# Mutating a minibinder against antibiotic biosynthesis monooxygenase

The target is antibiotic biosynthesis monooxygenase from Eubacteriales.

Target sequence: MSCNAPLYNVNEINVQPGLENSYAKFSHKLNEYLKAKYGEYYIGLELYKNKKKSTKFFVVASYKDKRGIENAAEVIGDDIRRIYDKVWGDKVKRTSIFAFVDYTRLIPPQKNR

Starting binder: SYRDYVADVIERIKDLREAVAAGELTPEEARRAVERLRRALEIVERVQPDLARDLARVLDQILERANR

Co-folded model of the target and the binder:
Amino acid sequence: MSCNAPLYNVNEINVQPGLENSYAKFSHKLNEYLKAKYGEYYIGLELYKNKKKSTKFFVVASYKDKRGIENAAEVIGDDIRRIYDKVWGDKVKRTSIFAFVDYTRLIPPQKNR
Amino acid sequence: SYRDYVADVIERIKDLREAVAAGELTPEEARRAVERLRRALEIVERVQPDLARDLARVLDQILERANR
């Protein structure tokens, strides 16, 4: 096997009731924006809907495992947070469940460094 | 559907991590819960093996935490 496997970030998304379809459409537009702007590092996102709670989703975003990805993920992450804040404010809550920098690179989380 | 299944597995892993962090489980209870989720990840592995691998690493860390 010659290719590095993708790196993943998983986020939990909670939307206010009634915003489910708007959020799903937003996620597709966000995916295209990130591919266009950050395609050197960003692969894509998949949206998973929770059947038990219609206002909850998981976003699974994938990145290329190449040199510079940690810094790129920080830049991309800042832009994503800016976009969420601008478009949704408090109407959508986004919480990190898994970030590849914390787990797949075997670098333990560092307190206050 | 497969997507519903993946969402459920991620939710269960998140819930288990929180329960262990809160001290709500004995080490044996945590071990059994991790084993059930490892079996659930076998289905995810068939379609998204790299995601399943990364989630399995989260389960390893949960079990390590529970055994401290």

Every structure and binding outcome here comes from computation, and none has been measured.

## Mutant 1: A7E + Q48D

Adding A7E + Q48D to the starting binder should make binding weaker. Binder Ala7, in helix 1, rests against target Tyr48 and Phe58, while the binder's loop residue Gln48 hydrogen-bonds to target Glu46 and Tyr48. The mutant has no reliable pose, so we can only infer the trouble: one new carboxylate would meet aromatic rings, and the other a like charge. The starting design remains the incumbent, our best so far.

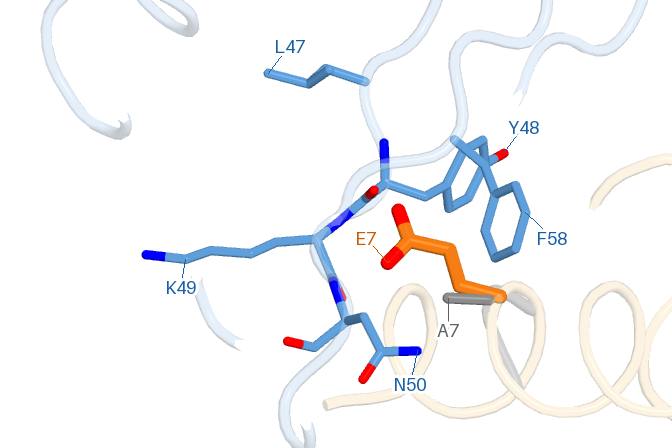
A7E laid onto the earlier pose, with the old side chain gray, the new one orange and target residues, including Tyr48 and Phe58, blue. Only one of the repeated predictions is pictured each time, with dashes for its possible hydrogen bonds; a bond that most other predictions lack is treated as absent in the text.

## Mutant 2: Q48R + L51V

Carrying Q48R + L51V, the binder is predicted to bind worse than the incumbent. Binder Leu51, in helix 3, contacts Tyr8 and Val60 on the target's strands. Valine may be too short to reach them, and arginine may not reproduce the hydrogen bonds of binder Gln48. With the mutant's placement uncertain, neither idea can be checked.

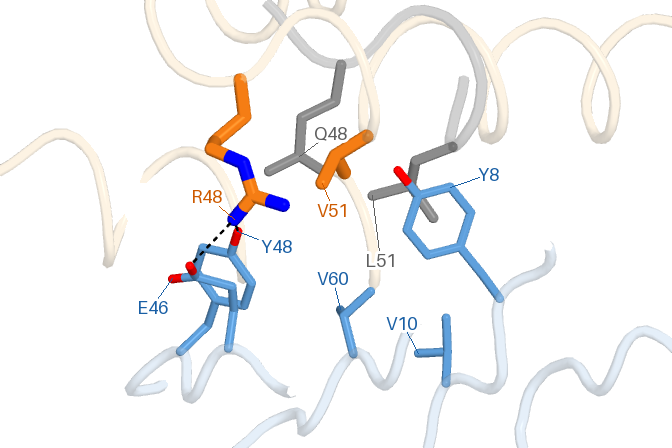
L51V and Q48R beside target Tyr8, Val10, Glu46, Tyr48 and Val60.

## Mutant 3: D4E + D50H

Following D4E + D50H, the complex is predicted to be more stable. In helix 1, binder Glu4 touches target Lys51 just as aspartate does. In helix 3, binder His50 inherits the contacts with target Ala5, Pro6 and Tyr8. A largely neutral ring may suit that patch, but the unchanged partners do not explain the gain or show which mutation supplies it. Both mutations pass into the new incumbent.

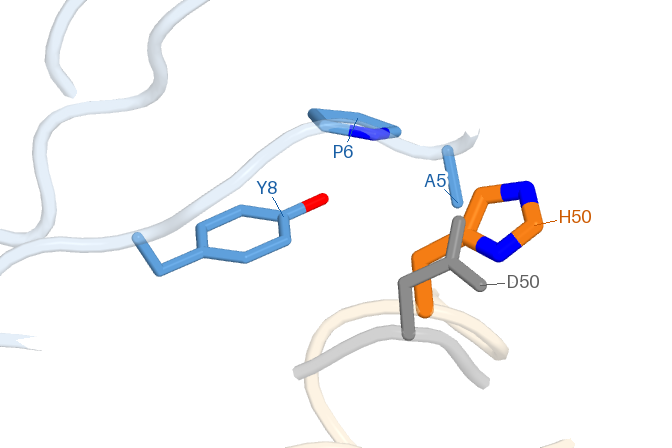
D50H beside target Ala5, Pro6 and Tyr8.

## Mutant 4: V6D + H50M

Adding V6D + H50M should make binding much weaker. Binder Val6, in helix 1, lies against target Tyr48, where aspartate would probably pay a price for shedding water. Methionine, meanwhile, replaces the binder's histidine ring beside target Pro6 and Tyr8 with a flexible chain. No dependable pose emerges, and both mutations are dropped.

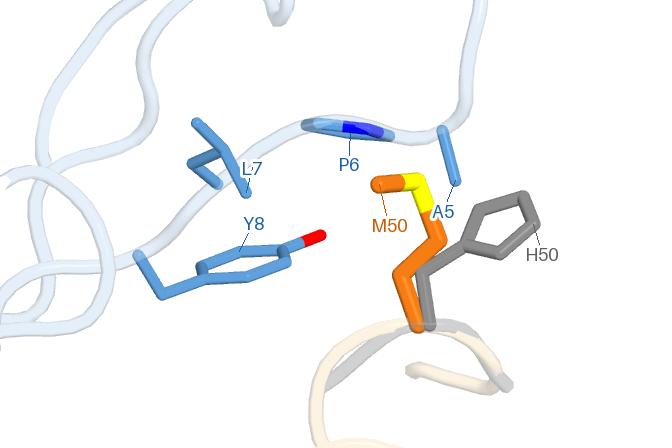
H50M laid onto the earlier pose, near target Ala5, Pro6, Leu7 and Tyr8.

## Mutant 5: A7R + D54E

Carrying A7R + D54E, the binder is expected to bind far worse than the incumbent. Before the change, binder Ala7 only grazes target Tyr48, Lys49 and Phe58, and binder Asp54, in helix 3, meets target Phe100. The new contacts are uncertain. Both long, charged replacements for Ala7 accompany losses, suggesting limited room or a poor setting for charge, though neither is tested alone.

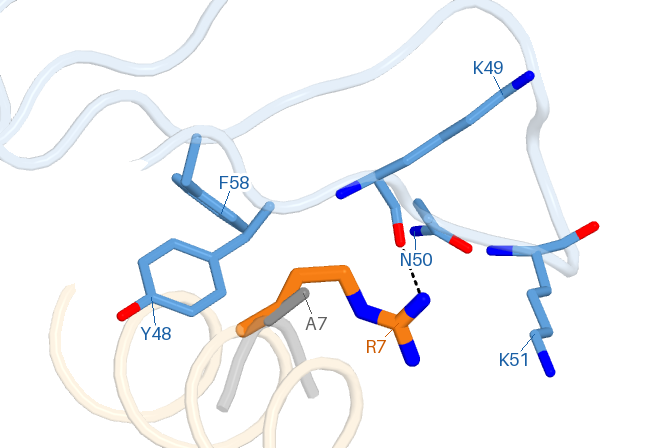
A7R among target Tyr48, Lys49, Asn50, Lys51 and Phe58.

## Mutant 6: R3L + V6W

Following R3L + V6W, the modelled complex is less stable. Binder Arg3, in helix 1, touches target Tyr48 and hydrogen-bonds to the backbone of target Leu47. Leucine keeps the tyrosine contact but cannot make that bond, a plausible cost. Binder Trp6, for all its bulk, meets only the same tyrosine as valine. A new contact between binder Gln61 and target Leu106 is not enough to compensate.

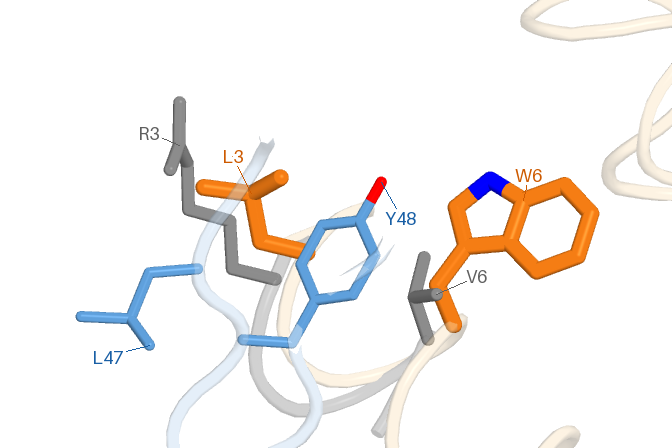
R3L and V6W beside target Leu47 and Tyr48.

## Mutant 7: L51D + D54T

Adding L51D + D54T should weaken binding greatly. Aspartate puts a charge where binder Leu51 meets target Tyr8 and Val60, probably a poor trade for nonpolar packing. Threonine brings a branched side chain to binder position 54, near target Phe100. The mutant cannot be placed with confidence, and the two effects cannot be separated.

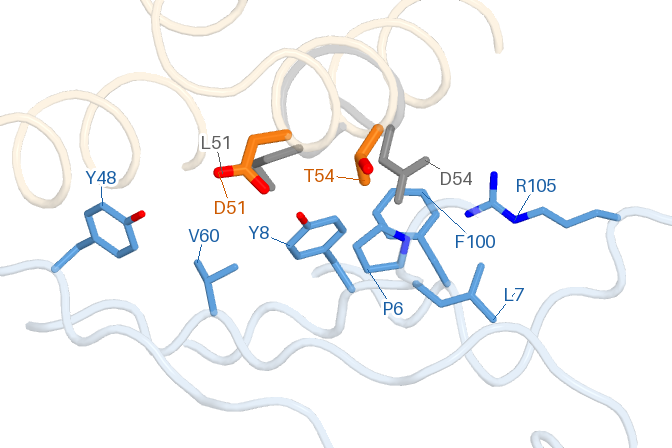
D54T and L51D laid onto the earlier pose, near target Tyr8, Tyr48, Val60 and Phe100.

## Mutant 8: I13L + H50V

Carrying I13L + H50V, the binder is predicted to bind worse than the incumbent. Binder Ile13, in helix 1, leans on target Phe98, and leucine offers the same size in a different shape. Valine removes the binder's ring beside target Ala5, Pro6 and Tyr8. There is no trustworthy pose, but this result and mutant 4 hint that nonpolar character alone is insufficient at position 50.

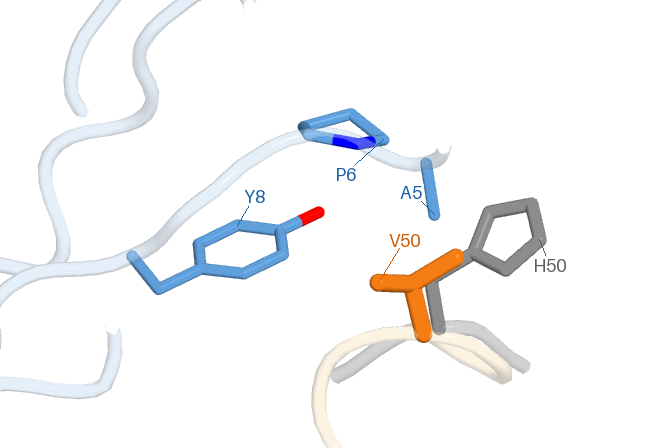
H50V beside target Ala5, Pro6 and Tyr8.

## Mutant 9: D54A

Following D54A, the complex is predicted to be far more stable. Where binder Asp54 touches target Phe100, alanine settles against target Tyr8 and Val101. Binder Leu51 gains a backbone hydrogen bond to target Tyr8 while losing touch with Val60, and binder Ala7 closes on target Tyr48.

Here a single mutation earns the credit. Replacing a carboxylate with a small, helix-favoring methyl side chain probably lets helix 3 sit more snugly on a nonpolar surface. This mutant becomes the incumbent.

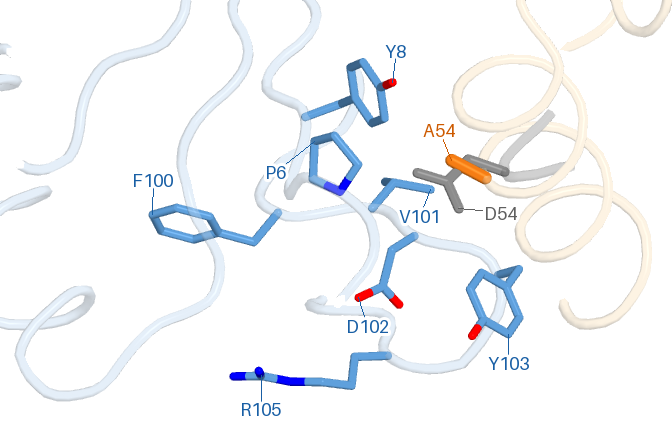
D54A with nearby target residues, including Tyr8, Phe100 and Val101.

## Mutant 10: R17Q + A54D

Adding R17Q + A54D should make binding much weaker. Binder Arg17, in helix 1, hydrogen-bonds to the backbone of target Ile97 and lies against Phe98, whereas the shorter glutamine hardly reaches either. Binder Asp54 returns to target Phe100, and the backbone bond between binder Leu51 and target Tyr8 disappears. Undoing D54A could explain much of the loss, so the cost of R17Q stays unknown.

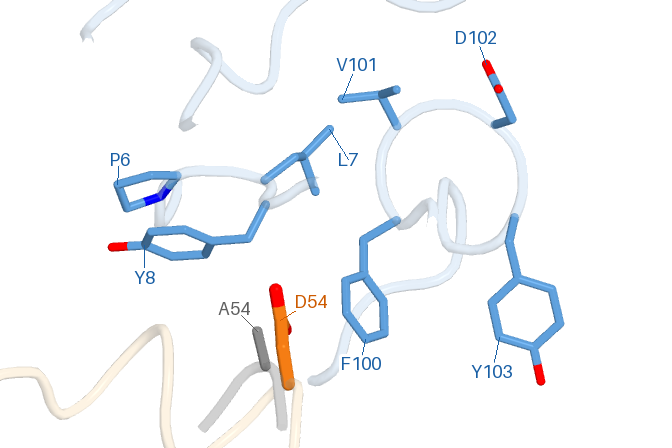
A54D with nearby target residues, including Tyr8, Phe100 and Val101.

## Mutant 11: V6Y + A54G

Carrying V6Y + A54G, the binder is expected to bind far worse than the incumbent. Binder Tyr6 keeps valine's contact with target Tyr48, but binder Ala7 loses its own. Binder Gly54 gives up target Tyr8 and Val101 and merely brushes Phe100. Glycine lacks alanine's methyl group and tends to loosen helices, so smaller need not be better, although the bulky tyrosine may share the blame.

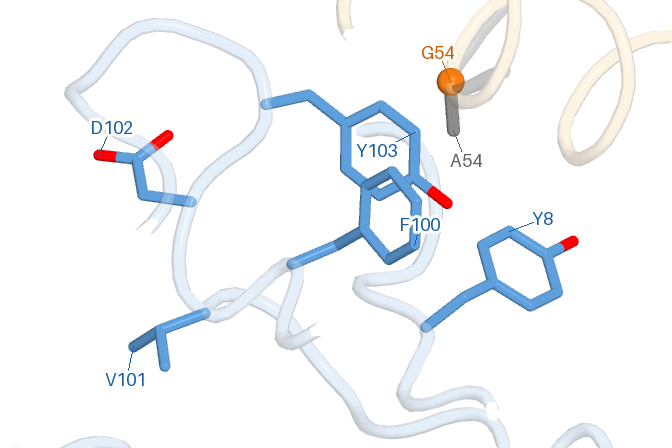
A54G near target Tyr8 and Phe100 through Tyr103.

## Mutant 12: L51Y

Following L51Y, the modelled complex is less stable. Binder Tyr51 retains leucine's packing and backbone bond with target Tyr8 and also reaches target Val10 and Val60. Elsewhere, binder Arg57 loses contact with target Tyr103. Notice that broader contact does not guarantee a gain: placing tyrosine's hydroxyl among the valines may cost more than the ring contributes.

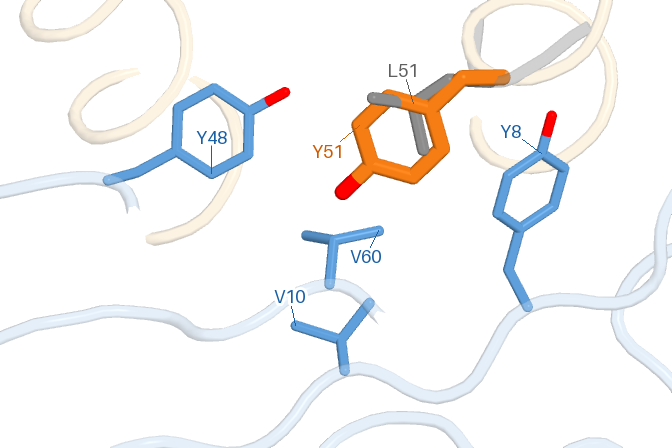
L51Y among target Tyr8, Val10, Tyr48 and Val60.

## Mutant 13: E4Y + L51F

Adding E4Y + L51F should make binding tighter. Binder Tyr4 spreads across target Lys49, Asn50 and Lys51, where glutamate touches only Lys51. Binder Phe51 keeps the backbone bond to target Tyr8 and extends the packing from Tyr8 to Val10 and Val60.

Phenylalanine thus reaches the same partners as tyrosine in mutant 12, without a hydroxyl. That fits a preference for nonpolar side chains, though E4Y could supply some or all of the gain. Both mutations join the incumbent.

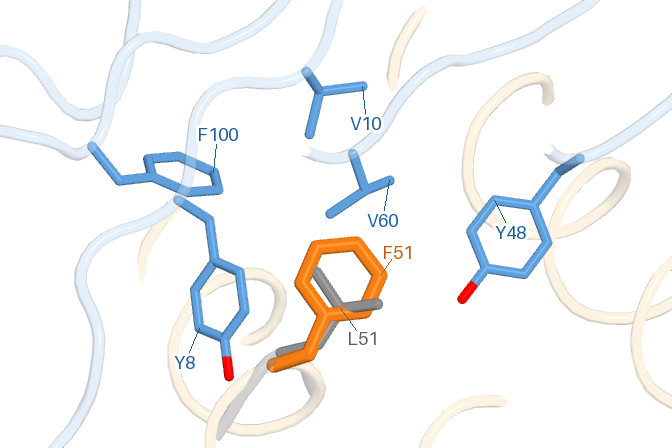
L51F among target Tyr8, Val10, Tyr48, Val60 and Phe100.

## Mutant 14: I10Y + F51E

Carrying I10Y + F51E, the binder is predicted to bind far worse than the incumbent. Binder Ile10, in helix 1, contacts target Val10 and Phe58, and tyrosine adds target Tyr48 and Val60. Binder Glu51 hydrogen-bonds to target Tyr48 but leaves both valines. Binder His50 also loses target Tyr8, and binder Leu55 loses target Phe98. Polar groups in this nonpolar patch probably cost more than the new bond repays.

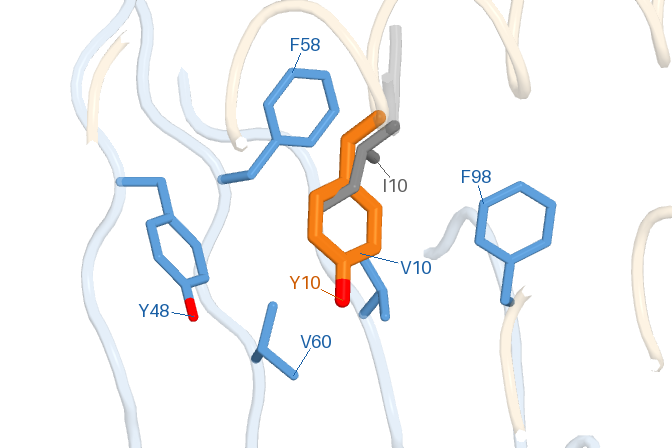
I10Y among target Val10, Tyr48, Phe58, Val60 and Phe98.

## Mutant 15: A21L + F51M

Following A21L + F51M, the complex is predicted to be about equally stable. Binder position 21, in helix 1, has no consistent target partner as either alanine or leucine. Binder Met51 loses target Val10 but keeps Tyr8, Val60 and the backbone bond, suggesting that a flexible nonpolar chain can stand in for the ring. The incumbent stays.

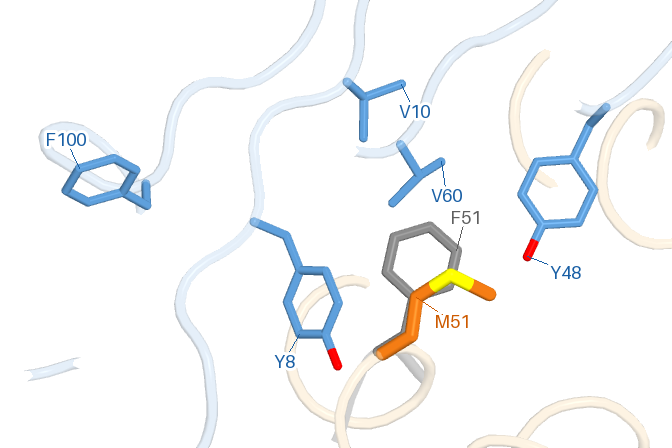
F51M among target Tyr8, Val10, Tyr48, Val60 and Phe100.

## Mutant 16: K14L + R65D

Adding K14L + R65D should leave binding about the same. Binder Lys14, in helix 1, forms a salt bridge with target Glu12 but sits near the positive target Lys56. Leucine removes both attraction and repulsion, keeps the contact with target Ile97 and adds Phe58, so the effects may cancel. In helix 3, binder Arg65 only skims target Gln110, and aspartate finds no lasting partner. Neither mutation is kept.

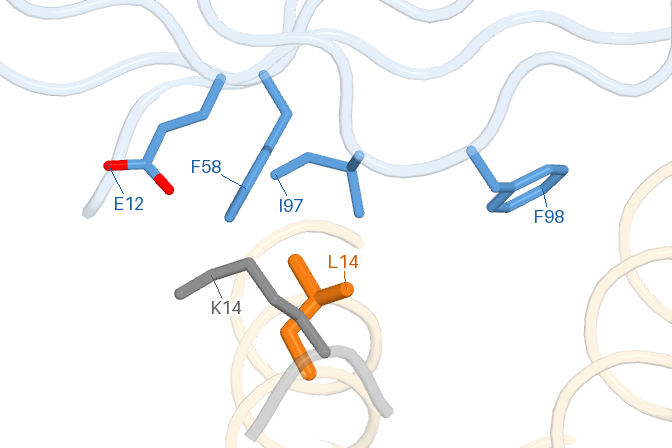
K14L beside target Glu12, Phe58, Ile97 and Phe98.

## Mutant 17: R17Q + F51S

Carrying R17Q + F51S, the binder is expected to bind far worse than the incumbent. Binder Gln17 still touches target Phe98 but lacks arginine's bond to the Ile97 backbone. Binder Ser51 hydrogen-bonds to target Tyr48 and touches Val60, yet gives up target Val10 and Tyr8, including the backbone bond. Binder Ile10 also loses target Val10. As with glutamate, a new polar bond seems poor compensation for lost packing, though R17Q may contribute.

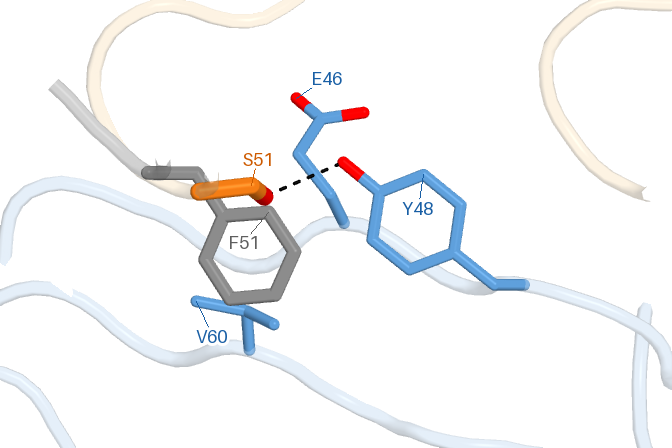
F51S with the old binder laid onto the new pose, near target Glu46, Tyr48 and Val60.

## What the predictions favor

The best design overall is mutant 13, which differs from the start by D4Y + D50H + L51F + D54A. It is predicted to bind far better than the start, with a confidently modelled interface.

Final binder: SYRYYVADVIERIKDLREAVAAGELTPEEARRAVERLRRALEIVERVQPHFARALARVLDQILERANR

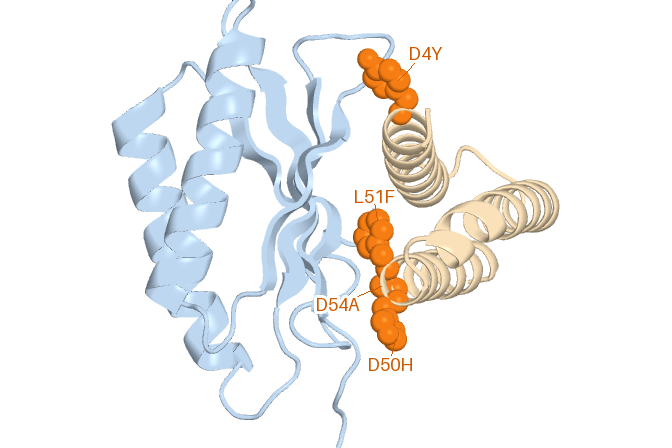
The whole final complex, with the target pale blue, the binder pale orange and the side chains changed by D4Y + D50H + L51F + D54A as orange spheres.

On binder helix 3, the predictions favor close nonpolar packing. The clearest evidence supports alanine at position 54, which ends up against target Tyr8 and Phe100. Position 51 suits a sizeable nonpolar residue, phenylalanine or apparently methionine, over target Tyr8 and Val60. Binder His50 covers target Ala5, Pro6 and Tyr8, while binder Leu55 and Val58 meet target Phe98 and Phe100.

On helix 1, the favored design keeps Val6 and Ala7 compact, sets Ile10 and Ile13 against nonpolar target residues, and lays Tyr4 along target Lys49 to Lys51. Binder Arg3 and Arg17 hydrogen-bond to the target backbone, and the binder's loop residue Gln48 bonds to target Tyr48. These preferences are less certain because they rest on paired mutations. Binder positions 14, 21 and 65 appear more tolerant.

The predictions argue against charge at binder positions 6, 7, 51 and 54, a hydroxyl at 51, glycine at 54 and large rings at 6.